# Editing a minibinder against a Clostridium heme oxygenase

The binder covers a largely helical surface of heme oxygenase (biliverdin-producing) from Clostridium, where leucine, valine and phenylalanine side chains lie among polar and charged ones. The structures and outcomes here all come from prediction, so real binding may differ.

Target sequence: MSKEKLMLNIRENTKDLHAMAESTGFIKRLFAEKASKDSYAEYLFNLYFIYKTIEEEMDKNKDNEVIKPFIYEELKRGKAIEKDLELLLDEKMKEIIPLKSTEVFVNRLKEVSKGQPELLVAHAYTRYLADLFGGRQMFSLMENYYKVDREALNYHVFEGIKDIRSFVGVYHNKLNEINLPEELQDKFLNEVNLTYLFNVSVSEEMEFKLNKSEK

Starting binder, 63 residues: MKEFLKFLLKYVENNPNPDTPEEMKELVRILYPARSESGGADGEEYKLFKEIFELLEEQKKKR

Predicted starting complex, target first:
């Protein structure tokens, strides 16, 4: 109660949540080299709806003083993912639809935007930091093991950011200085936990779908 | 899945806030029936799913 436990809790939870996310679901399959180009494309298709919604809802709230410092055009993934999907989705994948967990996640983002839009930052920073930290490793895995054409890996590349390490420092400092109203601080921590739960749920539903179709 | 379910259970136990019970229940409904249809859920996963769902129902009744 007497300390800045919010920021400490966010830091501790993020480390544990990230480790858990890599140890389960489709993400575990991907790192274990047991996925495929098609499964990656379908997973990326689901991520597209998540990023598109985050980015659109954040833009709607661009004048919000809590949100404004976190809006960076060079971070946006929606268009990069669109380019990737144009190359990765073929004729046999025309009938794919978003996973149900993806729809639940999108609905949460829209509810947050209408009610307490400052909480969108919890979703945005979680995704973007993971992308900035892990993008090079993912690019290499997809190109070298899965043989995905580098022209279809735009999601993992931040063309507008010349020095990733420096940018991460700047972005992380904005998180440390986030000016949340006191009544939102507990809700923000909760929303950080929720964004990982939603993201892992998409990964797990994708994994289940792959197991079912392989039978 | 077990690690995720263990985390979800701990989250629900530590967060009695009703703001999220319906979203969490929907996620459980999505994942549980899918596992049951596959025949792949083991006894521990089933117990975790059931315990999570019961806690979420209990939280709903308190609100």
């Amino acid at each position: 109660m007497s300390k800045e436990k919010l920021m400490l809790n966010i830091r501790e939870n993020t480390k544990d949540l990230h480790a858990m996310a890599e140890s389960t679901g489709f993400i575990k399959r991907l790192f274990a080299e047991k996925a495929s180009k098609d499964s990656y494309a379908e997973y990326l298709f689901n991520l597209y709806f998540i990023y598109k919604t985050i980015e659109e809802e954040m833009d709607k709230n661009k004048d919000n003083e809590v949100i404004k410092p976190f809006i960076y055009e060079e971070l946006k993934r929606g268009k990069a993912i669109e380019k990737d999907l144009e190359l990765l989705l073929d004729e046999k994948m025309k009938e794919i639809i978003p996973l149900k967990s993806t729809e639940v996640f999108v609905n949460r983002l829209k509810e947050v935007s209408k009610g307490q839009p400052e909480l969108l930052v919890a979703h945005a920073y979680t995704r973007y930091l993971a992308d900035l930290f892990g993008g090079r490793q993912m690019f290499s895995l997809m190109e070298n093991y899965y043989k995905v054409d580098r022209e279809a890996l735009n999601y993992h590349v931040f063309e507008g950011i010349k020095d990733i390490r420096s940018f991460v420092g700047v972005y992380h400092n904005k998180l440390n200085e986030i000016n949340l109203p006191e009544e939102l601080q507990d809700k923000f921590l909760n929303e950080v936990n929720l964004t990982y739960l939603f993201n892992v749920s998409v990964s797990e539903e994708m994994e289940f779908k792959l197991n079912k179709s392989e039978k | 899945m077990k690690e995720f379910l263990k985390f979800l259970l701990k989250y629900v136990e530590n967060n009695p806030n009703p703001d999220t019970p319906e979203e969490m229940k929907e996620l459980v409904r999505i994942l549980y029936p899918a596992r049951s249809e596959s025949g792949g859920a083991d006894g521990e996963e089933y117990k975790l799913f059931k315990e999570i769902f019961e806690l979420l129902e209990e939280q709903k009744k308190k609100r």

The binder's first helix meets target L17, M20 and L197, and its second runs from target V104 and F198 toward F208. Every edit is to the binder. Each variant is made from and compared with the template, the best design so far, which changes only after a predicted gain.

## L27S

Problem: What happens when a leucine in the second helix becomes a small, polar serine?

Solution: The prediction is essentially unchanged. Binder L27 rests against target S101, V104, F198 and S201, whereas serine only grazes V104, F198 and S201. Binder F7 also loses target L197. The contacts do not explain why this costs so little. The template keeps leucine.

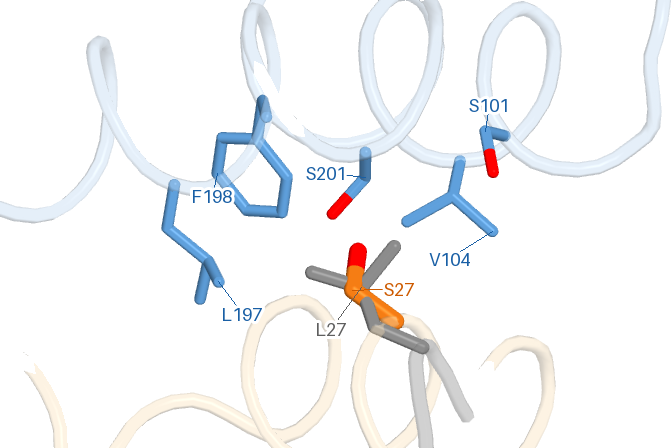
L27S near target V104, F198 and S201, with the old side chain gray, the new one orange and target residues blue. Dashes in these pictures mark polar contacts in a single prediction; only those that persist from model to model count as bonds in the text.

## F4Q/D19E/E26L

Problem: How does the binder fare with a polar first-helix residue, a longer loop acid and a greasy second-helix residue?

Solution: This is a predicted loss, with no reliable placement on the target. In the template, F4 lies on target M20, L197, V200 and S201, D19 skims target R108 and K187, and E26 touches target V104. Glutamine probably suits the greasy F4 site poorly, but the edits cannot be separated.

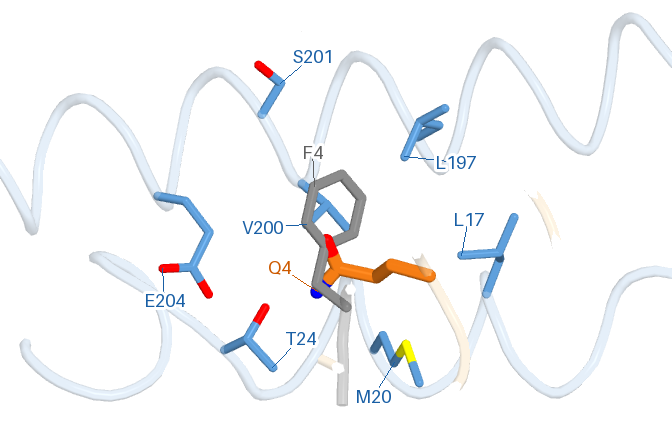
F4Q beside target M20, L197, V200 and S201.

## E23F

Problem: What follows when an acid in the second helix turns aromatic?

Solution: There is no clear predicted change. Binder E23 forms a salt bridge with target R108 and touches F198, but sits near the like-charged target E111. Phenylalanine gives up both charge interactions and lies against target V104, L194 and F198. These effects may cancel, and the template stays.

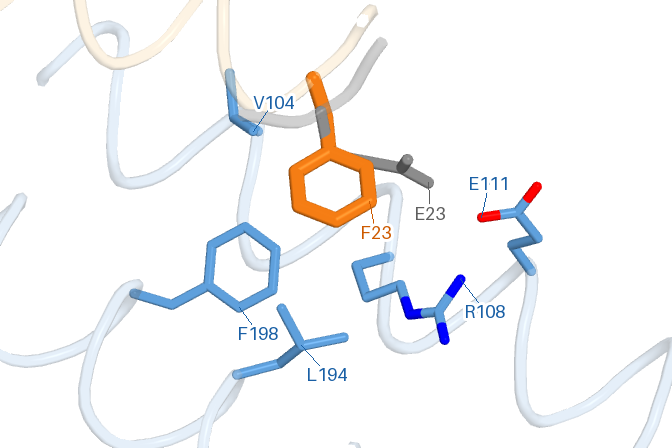
E23F among target V104, R108, E111, L194 and F198.

## T20A

Problem: Does trimming a threonine in the loop between the first two helices matter?

Solution: It brings a predicted gain. Threonine touches target L194, while alanine touches both L194 and R108. Binder D19 gains a salt bridge to target K187 and a hydrogen bond to target N190, which binder Y11 releases. The smaller side chain may let the loop settle differently. T20A enters the template.

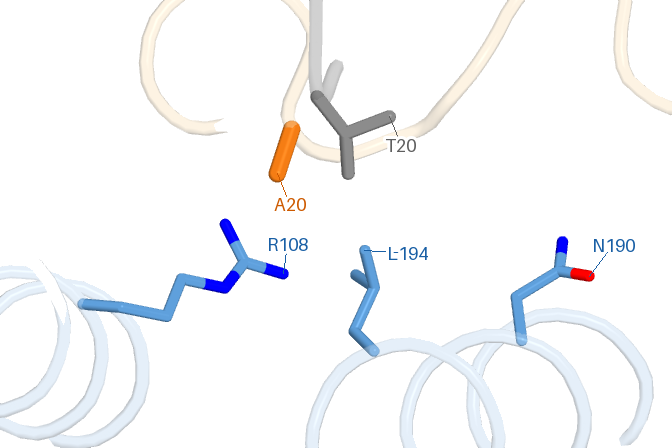
T20A with target R108, N190 and L194.

## F4H/E23P/L27A

Problem: What results from histidine in the first helix, with proline and alanine in the second?

Solution: A large predicted loss results, and the binder's position becomes uncertain. Binder F4 had covered target M20, L197 and V200, while E23 and L27 shared target V104 and F198. Histidine is more polar than phenylalanine, and proline can disturb a helix. Either seems a likelier cause than shrinking L27, since serine was tolerated there.

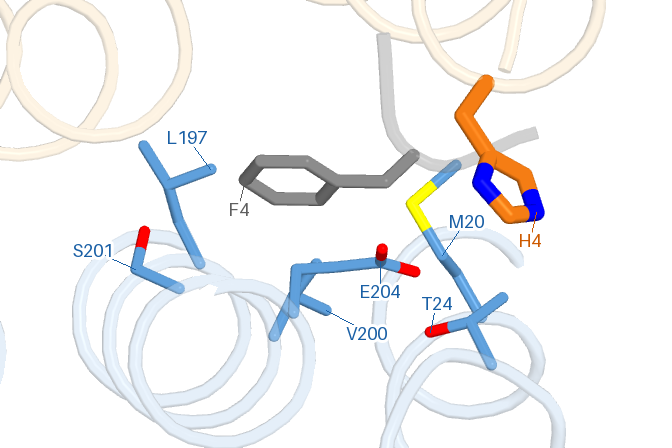
F4H near target M20, L197 and V200.

## F7Y/A34Y

Problem: How does a new tyrosine in each of the first two helices affect the design?

Solution: The prediction holds level. Binder F7 contacts target L17, M20 and L197; tyrosine keeps L17 and hydrogen-bonds to target N193, perhaps trading greasy contact for polar. At binder position 34, the larger ring adds target E205 to the existing F208 contact. Neither edit is kept.

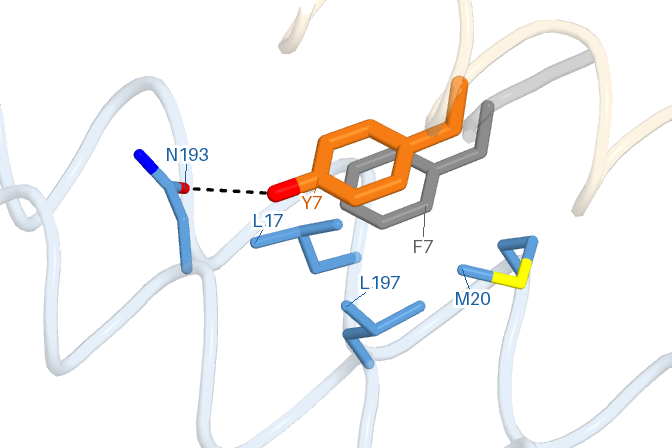
F7Y with target L17, M20, N193 and L197.

## D19W/E23R

Problem: What if a loop acid becomes tryptophan and a second-helix acid becomes arginine?

Solution: The predicted loss is large, leaving no trustworthy bound structure. Tryptophan cannot reproduce the salt bridge from binder D19 to target K187, and is much bulkier. Arginine replaces E23 beside target V104 and F198, where it might attract target E111 but repel R108. Neither edit can be blamed alone.

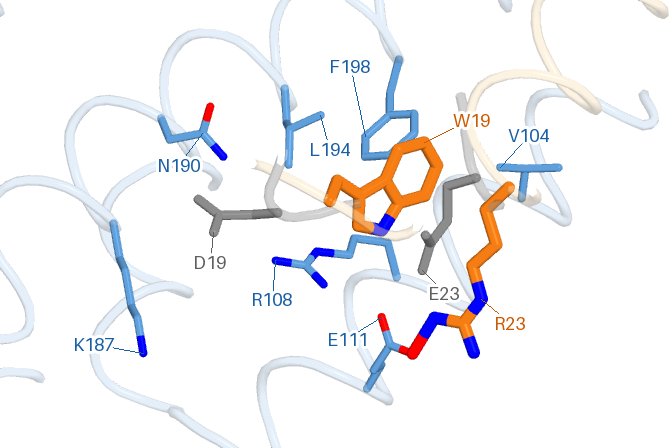
D19W and E23R near target V104, R108, E111, K187 and N190.

## L8V/Y11R/N15F

Problem: What comes of valine and arginine in the first helix, plus phenylalanine in the following loop?

Solution: The variant shows a predicted loss. Binder Y11 had lain across target N193, L194 and L197, but arginine instead hydrogen-bonds to target N13. Binder positions 7 and 8 both lose target L197, and F15 meets target L189 where asparagine had brushed N190. The helix appears to shift off its greasy patch, possibly because arginine suits it poorly.

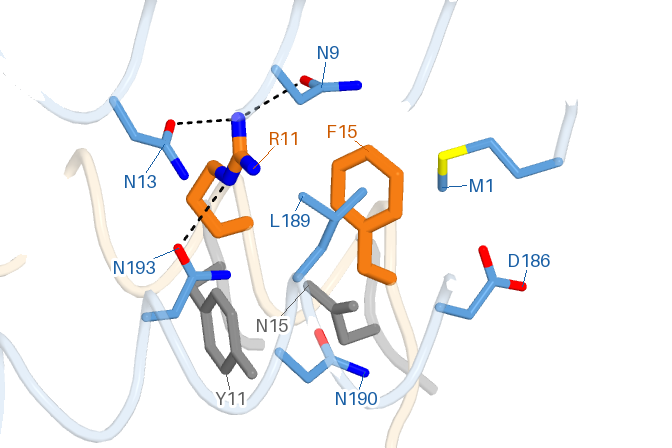
Y11R and N15F, with the old binder laid onto the new pose, near target N13, L189, N190 and N193.

## M1Y/E3W/F7I

Problem: How does the binder respond to two new rings near its N-terminus and the removal of another?

Solution: It suffers a large predicted loss and cannot be placed with confidence. In the template, M1 touches target E204 and makes a backbone hydrogen bond to T24, E3 skims target M20 and S23, and F7 covers target L17, M20 and L197. Crowding from the new rings or poorer coverage by isoleucine could be responsible.

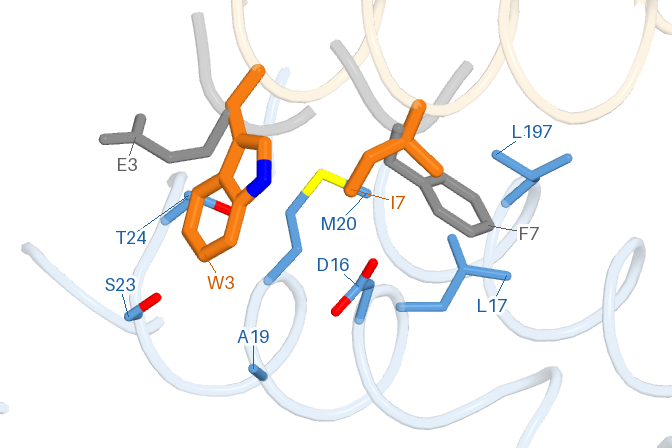
F7I and E3W beside target L17, M20, S23 and L197.

## L8F/E26N/L27R

Problem: What is the effect of a larger first-helix residue, with asparagine and arginine in the second helix?

Solution: Here the predicted loss is large, and no dependable arrangement emerges. Binder L8 had touched target L197, and E26 and L27 had met target V104. Although serine was tolerated at position 27, a long, charged arginine may fit badly against target V104 and F198. The other edits may also contribute.

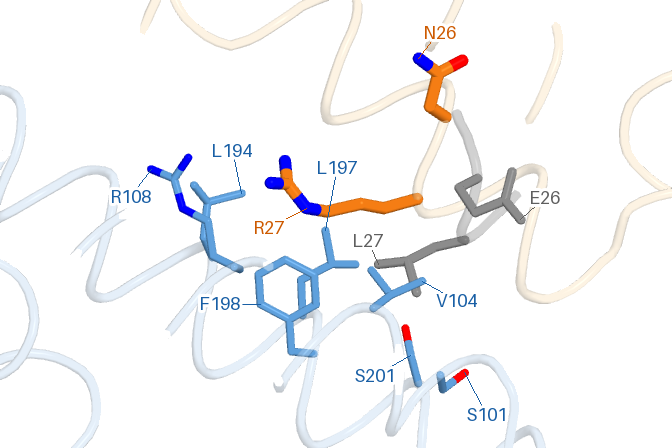
L27R and E26N near target S101, V104, F198 and S201.

## L8V/A34S

Problem: What do a shorter greasy residue in the first helix and a hydroxyl in the second do?

Solution: They make no real predicted difference, and the template stays. Valine retains leucine's contact with target L197, suggesting that L8V alone did not cause the earlier loss. Serine gives up alanine's contact with target F208 at no evident cost.

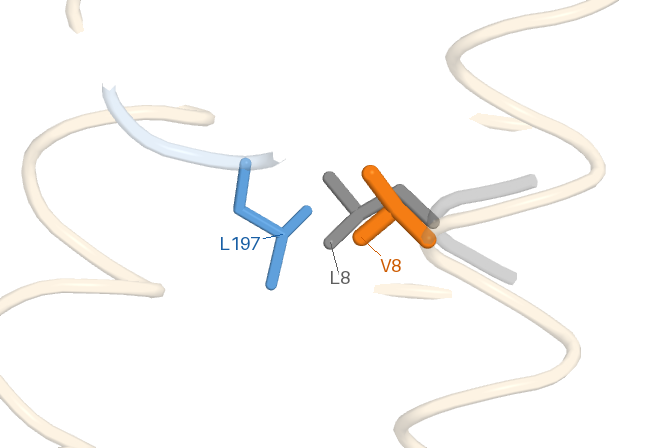
L8V next to target L197.

## M24L/R35S

Problem: How does the second helix fare with leucine for methionine and serine for arginine?

Solution: A large predicted gain follows, and both edits join the template. Leucine keeps methionine's contact with target L194, while serine drops arginine's faint contact with target F208. Binder M1 gains a backbone hydrogen bond to target E204, and binder F7 exchanges target L197 for D16. These modest changes do not explain the size of the gain.

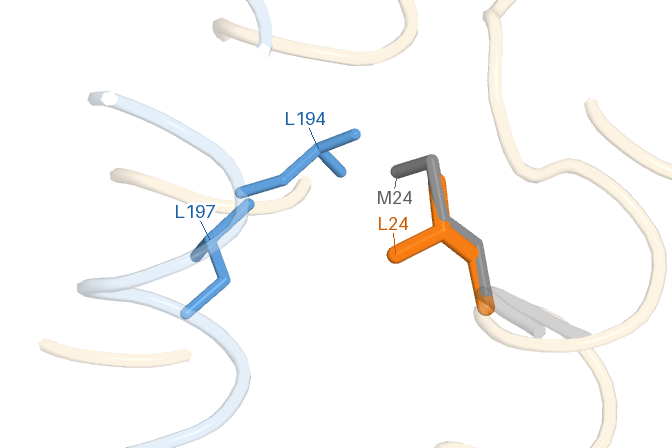
M24L with target L194 and L197.

## F7Y/E23D/I30T

Problem: What happens with tyrosine in the first helix, and a shorter acid and threonine in the second?

Solution: The outcome is a predicted loss. Y7 swaps target D16 for L197 and hydrogen-bonds to N193. D23 keeps target V104 and F198 and adds R108, but lies near the like-charged E111. T30 still meets target K100 and E205, while binder A20 loses target L194. No single cause stands out.

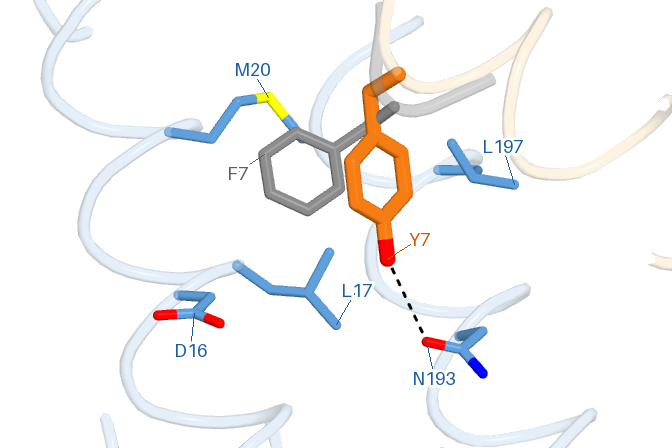
F7Y among target D16, L17, M20, N193 and L197.

## D19S

Problem: What does replacing the loop aspartate with serine do on its own?

Solution: The prediction hardly moves. The salt bridge to target K187 and hydrogen bond to N190 give way to light contact with target R108, N190 and L194, while binder E37 gains target F208. The salt bridge seems dispensable, perhaps because water competes for it. The template is unchanged.

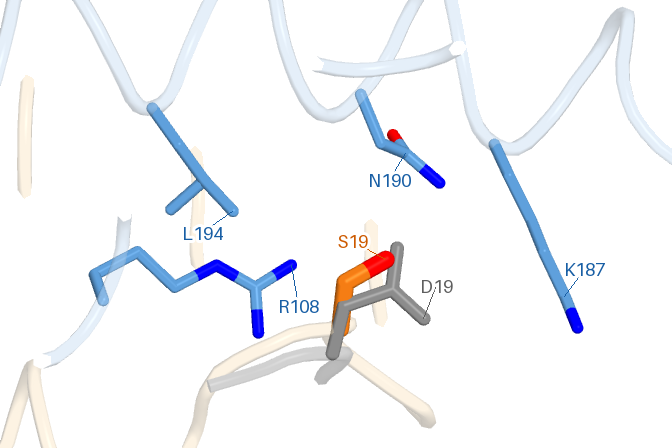
D19S near target R108, K187, N190 and L194.

## E23D/G40V

Problem: How does the shorter acid fare alongside a valine in the loop after the second helix?

Solution: The pair gives a predicted gain and is carried forward. D23 retains target V104 and F198, despite nearby E111. Glycine had no lasting contact, but valine reaches target F208 and N211. Binder L31, S35 and S38 also gain F208, while M1, F4 and L31 lose contacts with target E204. Covering the F208 ring plausibly helps, though neither edit is isolated.

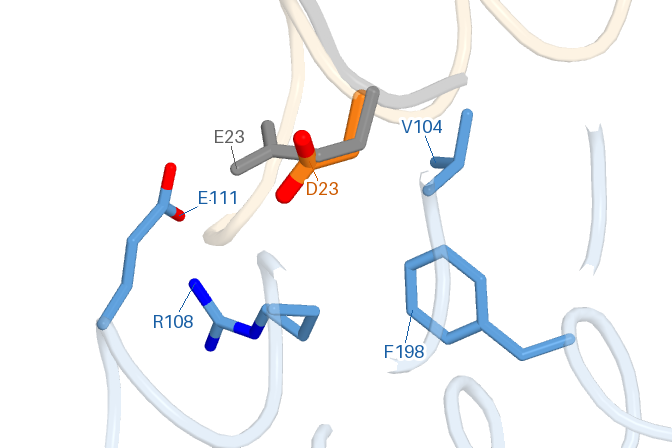
E23D with target V104, R108, E111 and F198.

## Y11F/D19S/S38A

Problem: What follows when each of the first two helices loses a hydroxyl and the loop aspartate becomes serine?

Solution: A predicted gain puts all three edits in the template. F11 keeps tyrosine's contacts with target N190, N193, L194 and L197. S19 again gives up the bonds to target K187 and N190. A38 keeps target F208 but loses K212 and a backbone hydrogen bond to K215. D19S alone was neutral, so less polar side chains beside greasy target residues may explain the gain.

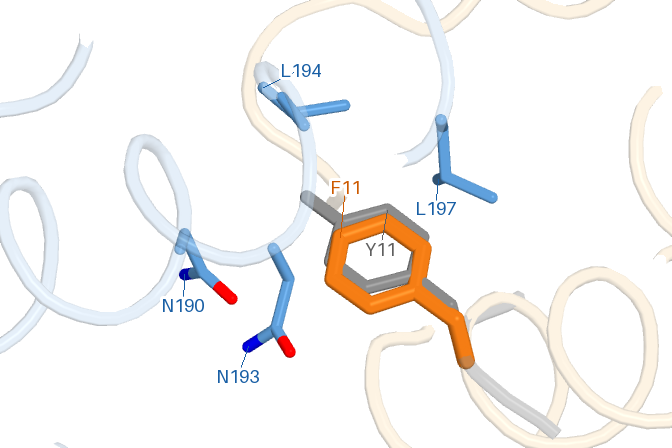
Y11F against target N190, N193, L194 and L197.

## L8I/P33T/G43E

Problem: What results from a leucine isomer in the first helix and replacing a proline and a glycine in the later helices?

Solution: This is a predicted gain, and all three are kept. Isoleucine still touches target L197, while positions 33 and 43 make no steady contact before or after. Binder F4, I30 and A38 gain target E204, E205 and K212 respectively; A20 and L24 lose target L194, and E26 loses target V104. Replacing proline and glycine may steady the helices, but the contacts leave the cause open.

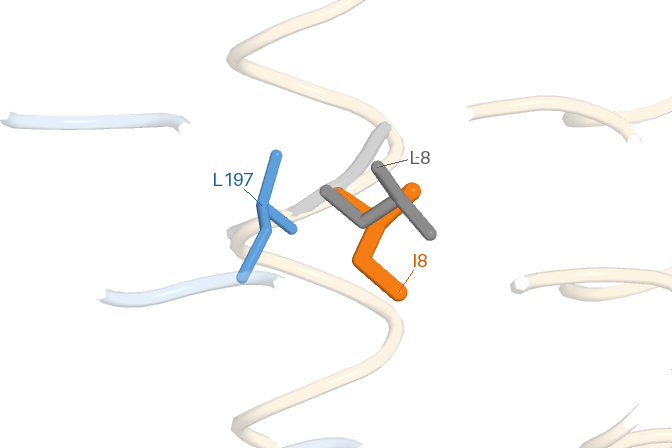
L8I beside target L197.

## The final design

The best design carries L8I/Y11F/D19S/T20A/E23D/M24L/P33T/R35S/S38A/G40V/G43E. It shows a large predicted gain over the start, and its interface is modelled with confidence.

Final sequence: MKEFLKFILKFVENNPNPSAPEDLKELVRILYTASSEAGVADEEEYKLFKEIFELLEEQKKKR

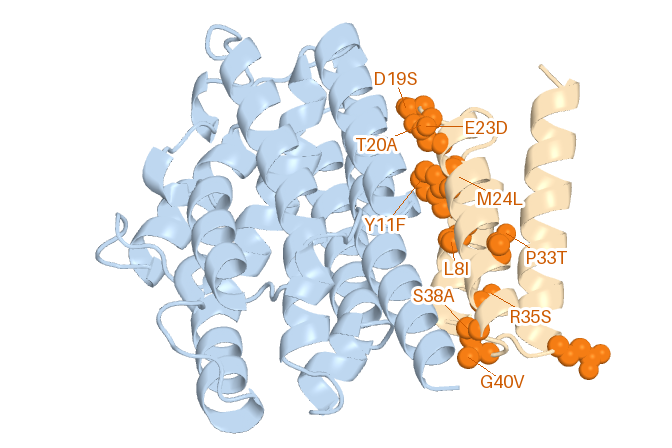
The final complex, with the target pale blue, the binder pale orange and side chains that differ from the start as orange spheres.

## What this target wants

The predictions favor greasy side chains around target M20, L194 and L197: rings at binder positions 4, 7 and 11, and an aliphatic residue at 8. Around target F208, they favor compact residues at binder positions 34, 35 and 38, with valine at 40. Leucine at 24 and helices free of P33 and G43 also accompany gains.

Small residues suit binder positions 19 and 20. Alanine at 20 is the only edit with a predicted gain on its own, and S19 hydrogen-bonds to target N190 in the final model. Binder D23 and L27 cover target V104 and F198, though phenylalanine at 23 and serine at 27 are each tolerated.

The predictions argue against polar residues at binder position 4, arginine at 11, 23 or 27, proline at 23, and bulky rings at 1, 3, 8 or 19. Each was tried only alongside other edits, so these cautions are tentative.